Engineer: What surface does this antibody Fv cover on its target, a RelE/ParE family plasmid stabilization protein from Lachnospiraceae?

The target is: MIYNIISTEEMEILLDECIRYLIFKLKNKGAAQHLLEGVSQIYDMLETNPYVYKISQDYFMKSFEYHEAKVTGMDYVIIYKIVDKNVYILGIFHTLENYENKIRLFWKKDIF

The starting design is: VH: EVQLVESGGGLVQPGGSLRLSCAASGFTISSYRMSWVRQAPGKGLEWVSVIRSDGRIYYADSVKGRFTISRHNSKNTLYLQMNSLRAEDTAVYYCARFGFNASVWGQGTTVTVSS VL: DIVMTQSPSFLSASVGDRVTITCRASQGKIGTYLAWYQQKPGKAPKLLIYASVLLRSGVPSRFSGSGSGTEFTLTISSLQPEDFATYYCQQSYIGRRATFGQGTKLEIK

Folding the sequences together gives this model.
Amino acid sequence: MIYNIISTEEMEILLDECIRYLIFKLKNKGAAQHLLEGVSQIYDMLETNPYVYKISQDYFMKSFEYHEAKVTGMDYVIIYKIVDKNVYILGIFHTLENYENKIRLFWKKDIF
Amino acid sequence: EVQLVESGGGLVQPGGSLRLSCAASGFTISSYRMSWVRQAPGKGLEWVSVIRSDGRIYYADSVKGRFTISRHNSKNTLYLQMNSLRAEDTAVYYCARFGFNASVWGQGTTVTVSS
Amino acid sequence: DIVMTQSPSFLSASVGDRVTITCRASQGKIGTYLAWYQQKPGKAPKLLIYASVLLRSGVPSRFSGSGSGTEFTLTISSLQPEDFATYYCQQSYIGRRATFGQGTKLEIK
């Protein structure tokens, strides 16, 4: 089965923030390149196999069946949900930040 | 293996209509934002239209109201319906997929609008 | 919409020269979605640089991108015969419209 991958506006903003930080703050073009490659690989995987990544263990995100896809070899996680044949990419976060709380705030603001 | 192939270009009179097709292989067009970009003879690249994976559509002001982008997901094909054609619409028309770290372009199909 | 303005529109240079092409955006925070393309006559554009500064695999290292905010630069450190082409900057800001600079034609002197 083929799923439609929908990159939300919030995902695009968050990815831009991650990439700009890696390139300009950390001066690490290699990491930025790896992140973009990893995100693309996850998008490709989700097109045919969106259930391969686990549902979040966070109580709030679990209740909405949000999935967590860790970028291979990096401390970034993509949060997404599946609705029928659509996969909505909700955001990308560093694994050490409190992204569960950020997602709860986005939900309250109708960002998701 | 990823490929885009345009077709349907030709000679048409001003005020006429034409439908361009773009067949995709190696990927599913409904999962990506798909665009039309044109290039008039001796001129630069001009973005024409996009259809997003969620179905949202945007047009350049120069074609809005005259052109319609669409897709047929089971045929894996993108379309551009061009109505009320003008001489300034004469161009090579490319379909393209713009990604994070790569782009895929077709070879282009030529549209000539002439009396 | 974001307007992309390239300079110069035309550049004449010799093999071995260092060349610089500038692209200005009408608003900032687009660098992750800024790309540089090379186009030769009769061919579709070829991606050289993405995210304003990242070199695409298979592109020679003499090409580099720089810039942030509203000003971005493509540099060719030592011009080769195969580099004579037209160059475009492009942005696809946050999933909406894409726009191209007007192009820079690079010709042999």
């Amino acid at each position: 089965m083929i799923y439609n991958i929908i990159s939300t506006e919030e995902m695009e903003i968050l990815l831009d923030e991650c990439i700009r930080y890696l390139i300009f703050k950390l001066k690490n073009k290699g990491a930025a390149q790896h992140l973009l490659e990893g995100v693309s690989q996850i998008y490709d995987m989700l097109e045919t196999n969106p259930y391969v990544y686990k549902i979040s263990q966070d109580y709030f995100m679990k209740s909405f069946e949000y999935h967590e896809a860790k970028v291979t070899g990096m401390d970034y996680v993509i949060i997404y949900k599946i609705v029928d044949k659509n996969v909505y990419i909700l955001g990308i976060f560093h694994t050490l930040e409190n992204y569960e709380n950020k997602i709860r705030l986005f939900w309250k603001k109708d960002i998701f | 293996e990823v490929q885009l192939v345009e077709s349907g270009g030709g000679l048409v009179q001003p005020g006429g209509s034409l439908r361009l097709s773009c067949a995709a292989s190696g990927f599913t067009i409904s999962s990506y934002r798909m665009s039309w970009v044109r290039q008039a003879p001796g001129k630069g690249l001009e973005w024409v239209s996009v259809i997003r994976s969620d179905g949202r559509i945007y047009y350049a002001d120069s074609v809005k109201g005259r052109f319609t982008i669409s897709r047929h997901n089971s045929k894996n094909t993108l379309y551009l319906q061009m109505n009320s054609l003008r001489a300034e619409d004469t161009a090579v028309y490319y379909c393209a997929r713009f990604g994070f770290n790569a782009s895929v372009w077709g070879q282009g199909t030529t549209v000539t609008v002439s009396s | 919409d974001i307007v992309m303005t390239q300079s110069p529109s035309f550049l004449s240079a010799s093999v071995g020269d260092r060349v610089t092409i500038t692209c200005r955006a009408s608003q900032g925070k687009i660098g992750t979605y800024l790309a540089w393309y090379q186009q030769k006559p009769g061919k579709a554009p070829k991606l050289l640089i993405y995210a304003s500064v990242l070199l695409r695999s298979g592109v020679p290292s003499r090409f580099s991108g720089s810039g942030s905010g509203t000003e971005f630069t493509l540099t060719i450190s030592s011009l080769q015969p195969e580099d004579f082409a037209t160059y475009y900057c492009q942005q696809s800001y946050i999933g909406r419209r894409a726009t191209f600079g007007q192009g820079t034609k690079l010709e042999i002197k």

Analyst: It covers an N-terminal strand and a helical face mixing acidic and hydrophobic side chains. All structures and outcomes here are computed predictions, untested by experiment. Binder residues carry HC or LC, for heavy or light chain, and are numbered sequentially along each. Unprefixed residues are the target's.

Engineer: Before I order arginine in place of HC Thr28, tyrosine in place of HC Asp54 and aspartate in place of LC Leu54, do they hurt predicted binding?

Analyst: Yes, predicted binding suffers badly, with no reliable placement. LC Leu54 rests against Lys29, Ala32 and Gln33, where a carboxylate may be costly to bury. HC Thr28's hydrogen bond to Glu47 is also at stake.

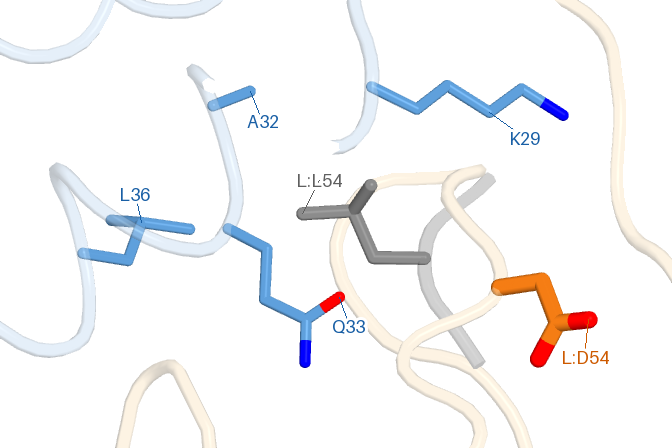
Aspartate in place of LC Leu54 is overlaid on the earlier pose near Lys29, Ala32 and Gln33, with the old side chain gray, the new orange and target residues blue. Each close-up shows one of several predicted models, with close polar atoms joined by dashes; the description keeps to bonds found in a majority of the models.

Engineer: Do tyrosine in place of HC Asn101, phenylalanine in place of LC Tyr33 and leucine in place of LC Ala51 make a weaker binder, as modelled?

Analyst: Yes, far weaker in prediction, and its position is uncertain. Phenylalanine lacks the hydroxyl that bonds to Glu12's backbone, while the other swaps may crowd the helical face.

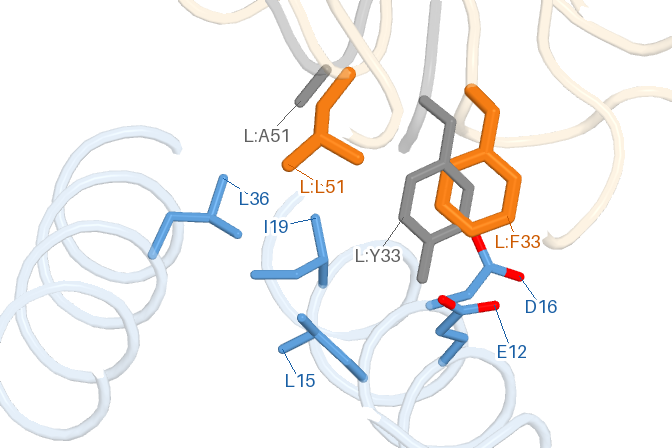
Phenylalanine in place of LC Tyr33 and leucine in place of LC Ala51 are overlaid near Glu12, Asp16 and Leu36.

Engineer: Would the variant with lysine in place of LC Tyr50 and methionine in place of LC Ile94 be predicted to bind weaker than the baseline, or stronger?

Analyst: Much weaker, by prediction; no convincing complex emerges. The tyrosine covers Leu36, probably a poor neighbour for a charge, and the isoleucine's fit against Glu12 and Ile13 may matter too.

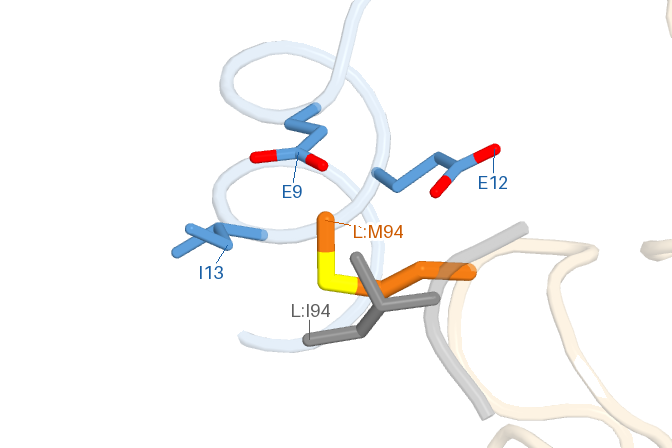
Methionine in place of LC Ile94 is overlaid near Glu9, Glu12 and Ile13.

Engineer: Does computed affinity rise or fall with arginine in place of HC Tyr32 and leucine in place of both LC Gly31 and LC Val53?

Analyst: Predicted affinity rises, making this the baseline. Arginine turns a hydrogen bond with Asp44 into a salt bridge. LC Leu31 reaches Phe24, where glycine offers no steady contact, and LC Leu53 keeps the packing against Ile23 and Lys29. Charge pairing and hydrophobic burial may both contribute.

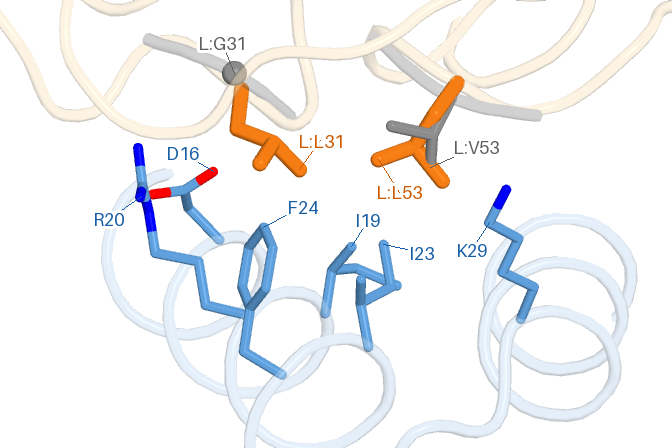
Leucines in place of LC Gly31 and LC Val53 appear with Ile23, Phe24 and Lys29.

Engineer: Is the variant with asparagine in place of LC Thr32 and histidine in place of LC Arg96 expected to bind worse?

Analyst: Yes, far worse as modelled, without a dependable pose. The threonine both nestles against Asp16 and hydrogen-bonds to it, whereas the arginine only grazes Glu9, so I suspect the threonine's loss.

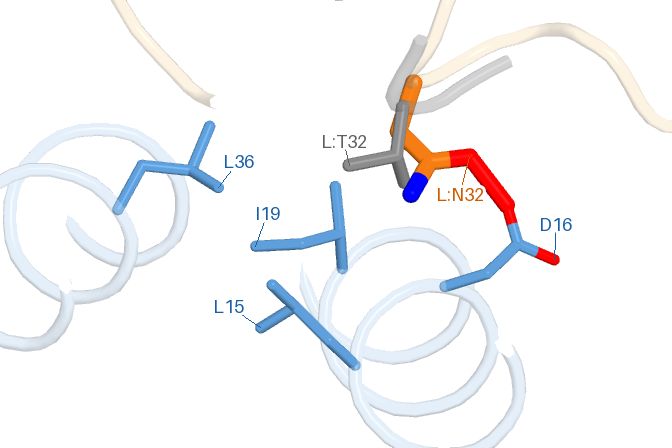
Asparagine in place of LC Thr32 appears with Leu15, Asp16 and Ile19.

Engineer: With histidine in place of HC Phe100, would the modelled complex be more or less stable?

Analyst: More stable, by prediction, and this swap alone sets a new baseline. Phenylalanine sits among Leu15, Leu36, Val39 and Tyr43. Histidine keeps Leu15 and Leu36 and adds a hydrogen bond to Glu12, suggesting that a polar ring suits this hydrophobic patch's acidic edge. HC Arg32 also gains a salt bridge to Glu47.

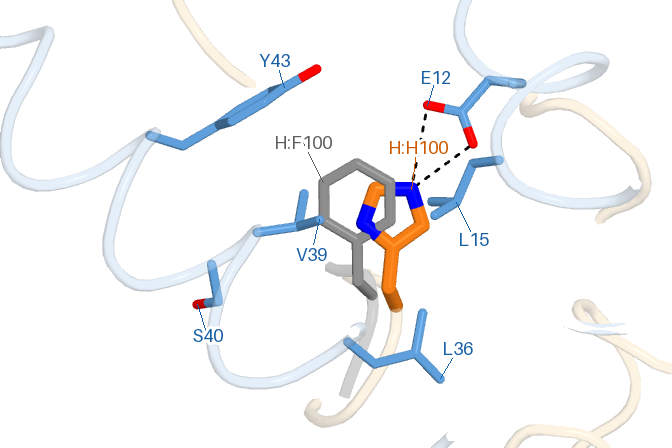
Histidine in place of HC Phe100 appears with Glu12, Leu15, Leu36 and Tyr43.

Engineer: Do lysine in place of HC Ser53, tryptophan in place of HC Asn101 and arginine in place of LC Leu31 hurt predicted binding?

Analyst: Yes, computed binding suffers greatly, leaving the pose unresolved. The serine bonds to the backbone of Ile5 and Ser7, and the leucine covers Phe24. Longer, charged replacements may disrupt both sites, and tryptophan may not fit.

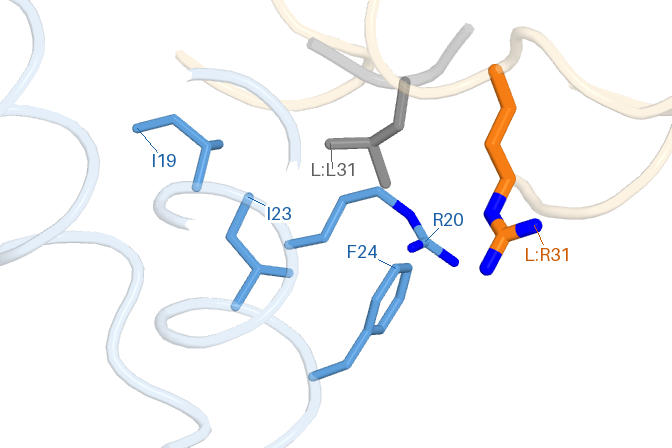
Arginine in place of LC Leu31 is overlaid near Arg20, Ile23 and Phe24.

Engineer: Are phenylalanine in place of HC Ser53, lysine in place of HC Arg56 and aspartate in place of LC Leu54 expected to weaken the binder?

Analyst: Yes, it is predicted to be far weaker, with no trustworthy arrangement. The swaps put strand hydrogen bonds, a Glu9 salt bridge and packing around Ala32 at risk together, so blame cannot be separated.

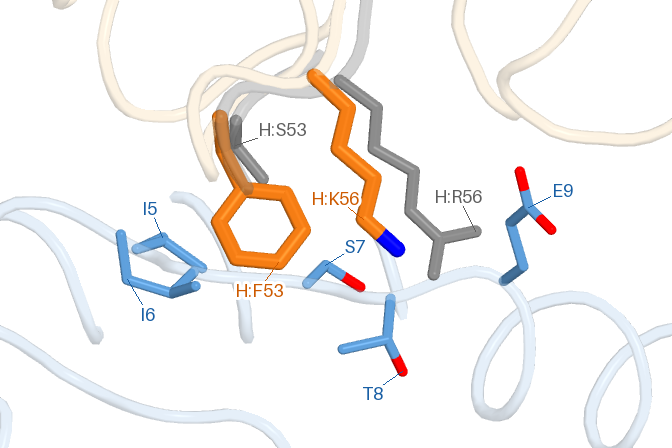
Phenylalanine in place of HC Ser53 and lysine in place of HC Arg56 are overlaid near Ile5 through Glu9.

Engineer: With tyrosine in place of LC Lys29 and arginine in place of LC Ile94, would predicted binding be weaker or stronger?

Analyst: It is expected to be much weaker. Arginine forms a salt bridge with Glu9 but gives up isoleucine's packing against Glu12 and Ile13, apparently a poor trade. The tyrosine, like the lysine, merely brushes Asp16.

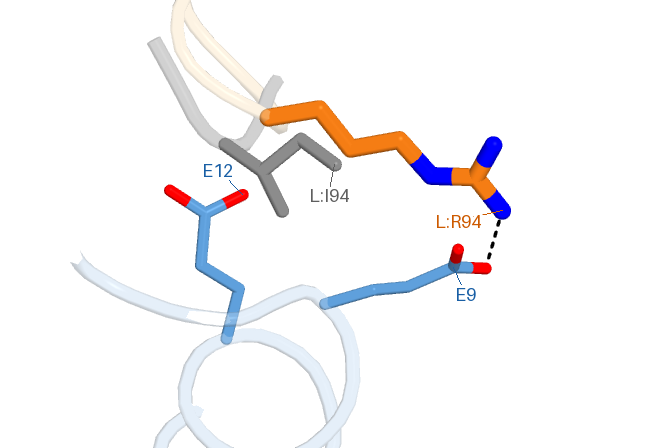
Arginine in place of LC Ile94 appears with Glu9 and Glu12, the old binder overlaid on the new pose.

Engineer: Tell me whether asparagine in place of both HC Ser53 and HC Asp54 gains or loses computed affinity.

Analyst: It loses predicted affinity. HC Asn53 keeps the bond to Ile5's backbone but drops the one to Ser7, and neighbouring strand bonds disappear. HC Asn54's packing against Ile6 seems insufficient compensation.

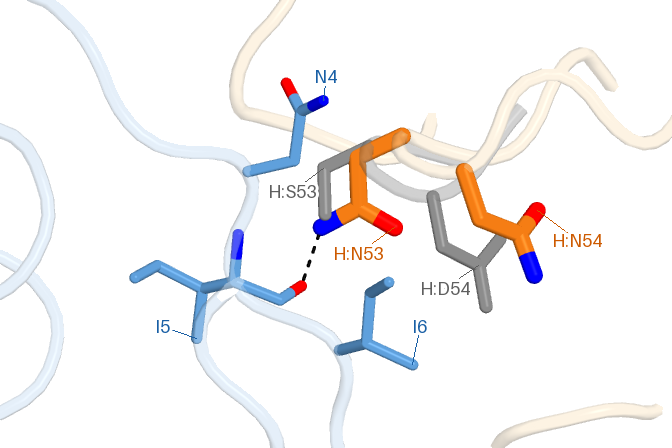
Asparagines in place of HC Ser53 and HC Asp54 appear with Asn4, Ile5 and Ile6, the old binder overlaid.

Engineer: Is the variant with serine in place of HC Phe27 and valine in place of HC Ile29 expected to bind worse?

Analyst: No, better in prediction, and it becomes the baseline. Neither new residue steadily touches the target, so the effect is probably indirect, through loop shape. Nearby, HC Ser31 now pairs backbone to backbone with Ile5 and takes over HC Thr28's bond to Glu47.

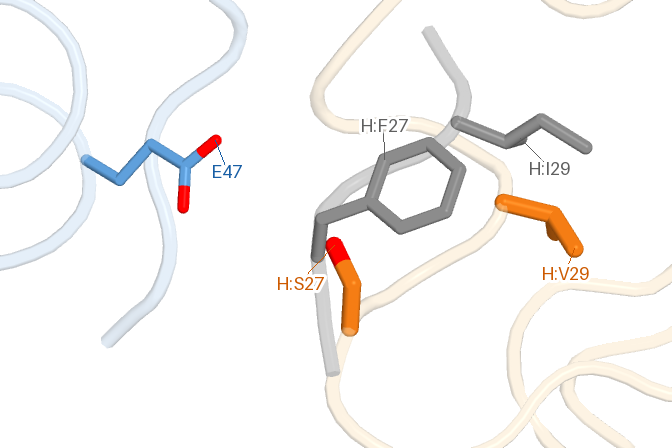
Serine in place of HC Phe27 and valine in place of HC Ile29 appear with Glu47.

Engineer: With alanine in place of HC Ser53, arginine in place of LC Ile30 and serine in place of LC Tyr33, is the predicted complex more or less stable?

Analyst: Less stable, as modelled. Serine cannot reproduce tyrosine's hydrogen bonds to Glu12 or its packing against Asp16, and alanine loses the Ile5 bond. Arginine's new salt bridge to Glu9 apparently falls short of repaying that.

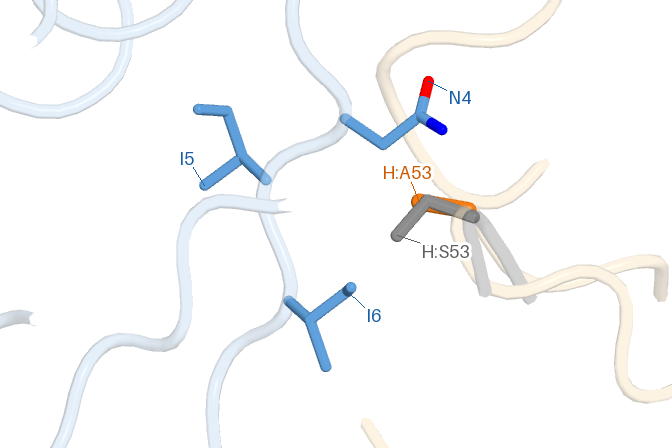
Alanine in place of HC Ser53 appears with Asn4, Ile5 and Ile6.

Engineer: Before I order serine in place of HC Ala102 and arginine in place of LC Ile30, do they hurt modelled binding?

Analyst: Yes, predicted binding suffers severely. Here the arginine lies near Arg20, suggesting repulsion, and LC Leu31 loses its hold on Arg20 and Phe24. The HC position makes no steady contact either way, though an indirect effect is possible.

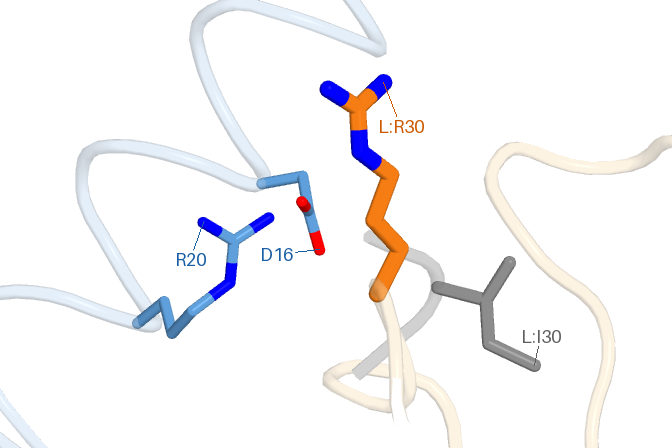
Arginine in place of LC Ile30 appears with Asp16 and Arg20.

Engineer: Do serine in place of HC Thr28, alanine in place of HC Ser53 and glutamine in place of LC Tyr93 make a weaker binder, as computed?

Analyst: No, predicted binding is about unchanged, and the baseline stays. Packing against Ile2 and Asn4 loosens and a bond to Ile5 goes, so those contacts look dispensable here. The LC position only skims the target with either residue.

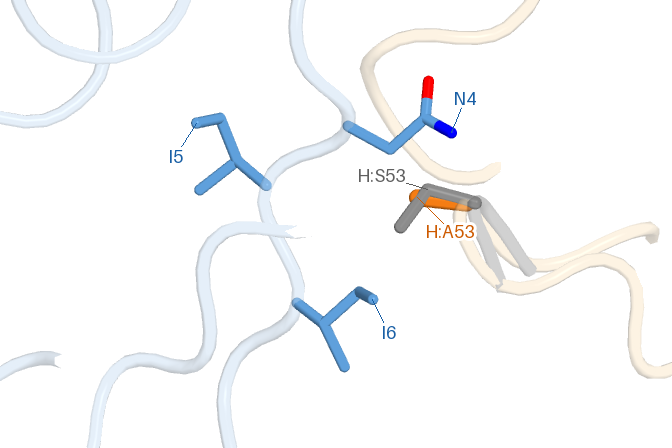
Alanine in place of HC Ser53 is drawn beside Asn4, Ile5 and Ile6.

Engineer: Would glutamate in place of LC Thr32 and phenylalanine in place of LC Ala51 make modelled binding weaker or stronger?

Analyst: Far weaker, the prediction says. Glutamate pairs with Arg20 but replaces threonine's hydrogen bonds to Asp16 with a nearby like charge. Phenylalanine reaches Ile19 and Leu36, and the binder shifts, perhaps from repulsion, bulk or both.

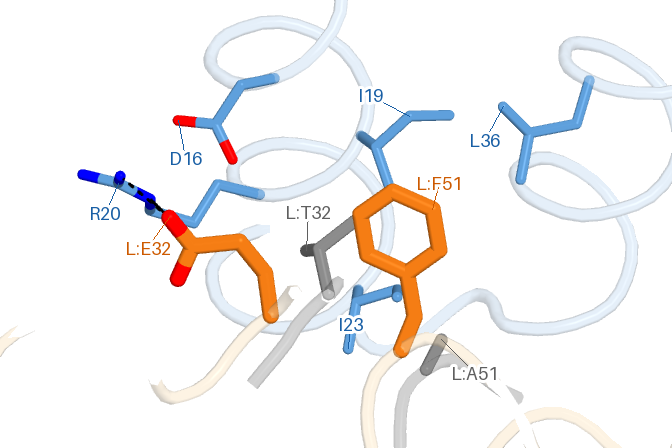
Glutamate in place of LC Thr32 and phenylalanine in place of LC Ala51 appear with Asp16, Ile19, Arg20 and Leu36, the old binder overlaid.

Engineer: Tell me whether glutamate in place of HC Asn101 gains or loses predicted affinity.

Analyst: It loses a great deal of computed affinity. Asparagine lightly touches Leu36, Glu37 and Ser40. Glutamate hydrogen-bonds to Ser40 but presses against Glu37, and that repulsion probably outweighs the added contact.

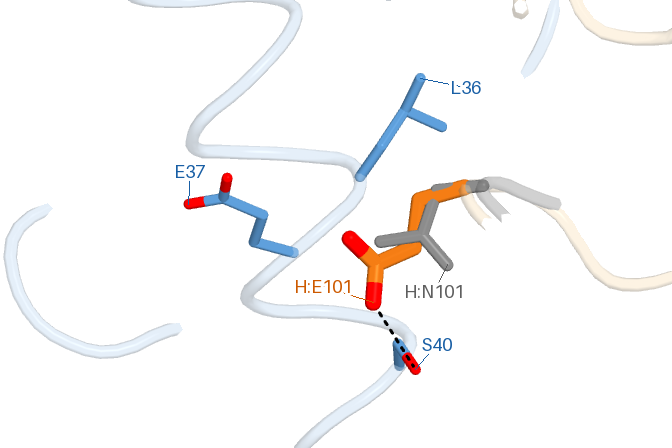
Glutamate in place of HC Asn101 appears with Leu36, Glu37 and Ser40.

Engineer: Is the variant with glycine in place of HC His100 and isoleucine in place of LC Leu31 expected to bind worse?

Analyst: Yes, far worse in prediction. Glycine abandons histidine's contacts with Glu12, Leu15 and Tyr43, the likelier cause. Isoleucine still meets Arg20 and Phe24, although the backbone bond to Asp16 goes.

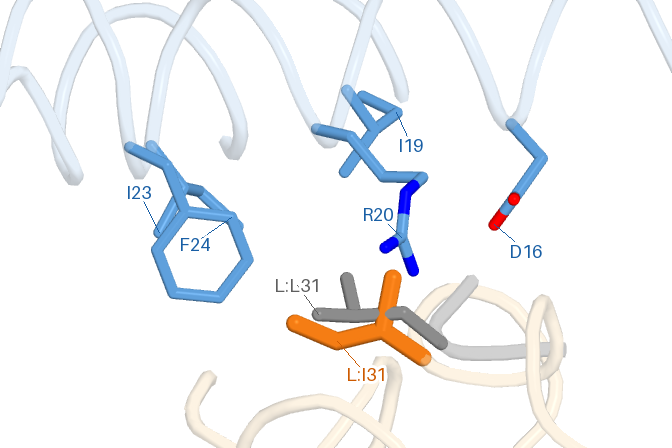
Isoleucine in place of LC Leu31 appears with Asp16, Arg20 and Phe24.

Engineer: Which design is best overall?

Analyst: The one carrying HC Ser27, HC Val29, HC Arg32, HC His100, LC Leu31 and LC Leu53. It is predicted to bind far better than the start, with a confidently modelled interface.

Its sequence is: VH: EVQLVESGGGLVQPGGSLRLSCAASGSTVSSRRMSWVRQAPGKGLEWVSVIRSDGRIYYADSVKGRFTISRHNSKNTLYLQMNSLRAEDTAVYYCARFGHNASVWGQGTTVTVSS VL: DIVMTQSPSFLSASVGDRVTITCRASQGKILTYLAWYQQKPGKAPKLLIYASLLLRSGVPSRFSGSGSGTEFTLTISSLQPEDFATYYCQQSYIGRRATFGQGTKLEIK

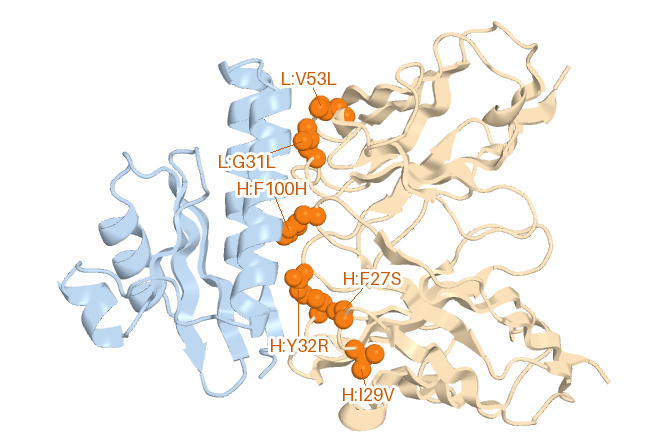
The final complex shows the target pale blue, the binder pale orange and side chains differing from the start as orange spheres.

Engineer: What does this target want from a binder?

Analyst: The predictions favor well-placed partners for its acidic residues: arginine at HC 32 for Asp44 and Glu47, a hydrogen-bonding ring at HC 100 for Glu12, threonine at LC 32 for Asp16, and tyrosine at LC 33 spanning Glu12 and Asp16.

Around these they favor hydrophobic packing, with leucines at LC 31, 53 and 54 covering Phe24, Ile23 and Ala32, tyrosine at LC 50 over Leu36, and isoleucine at LC 94. Along the strand they favor backbone pairing through HC Ser31 and a small residue at HC 53.

They disfavor acids beside Asp16 or Glu37, positive charge beside Arg20, charges replacing hydrophobic contacts, and removing the rings around Glu12. Only histidine at HC 100 and glutamate at HC 101 are assessed alone, so the other preferences are inferred from combined swaps.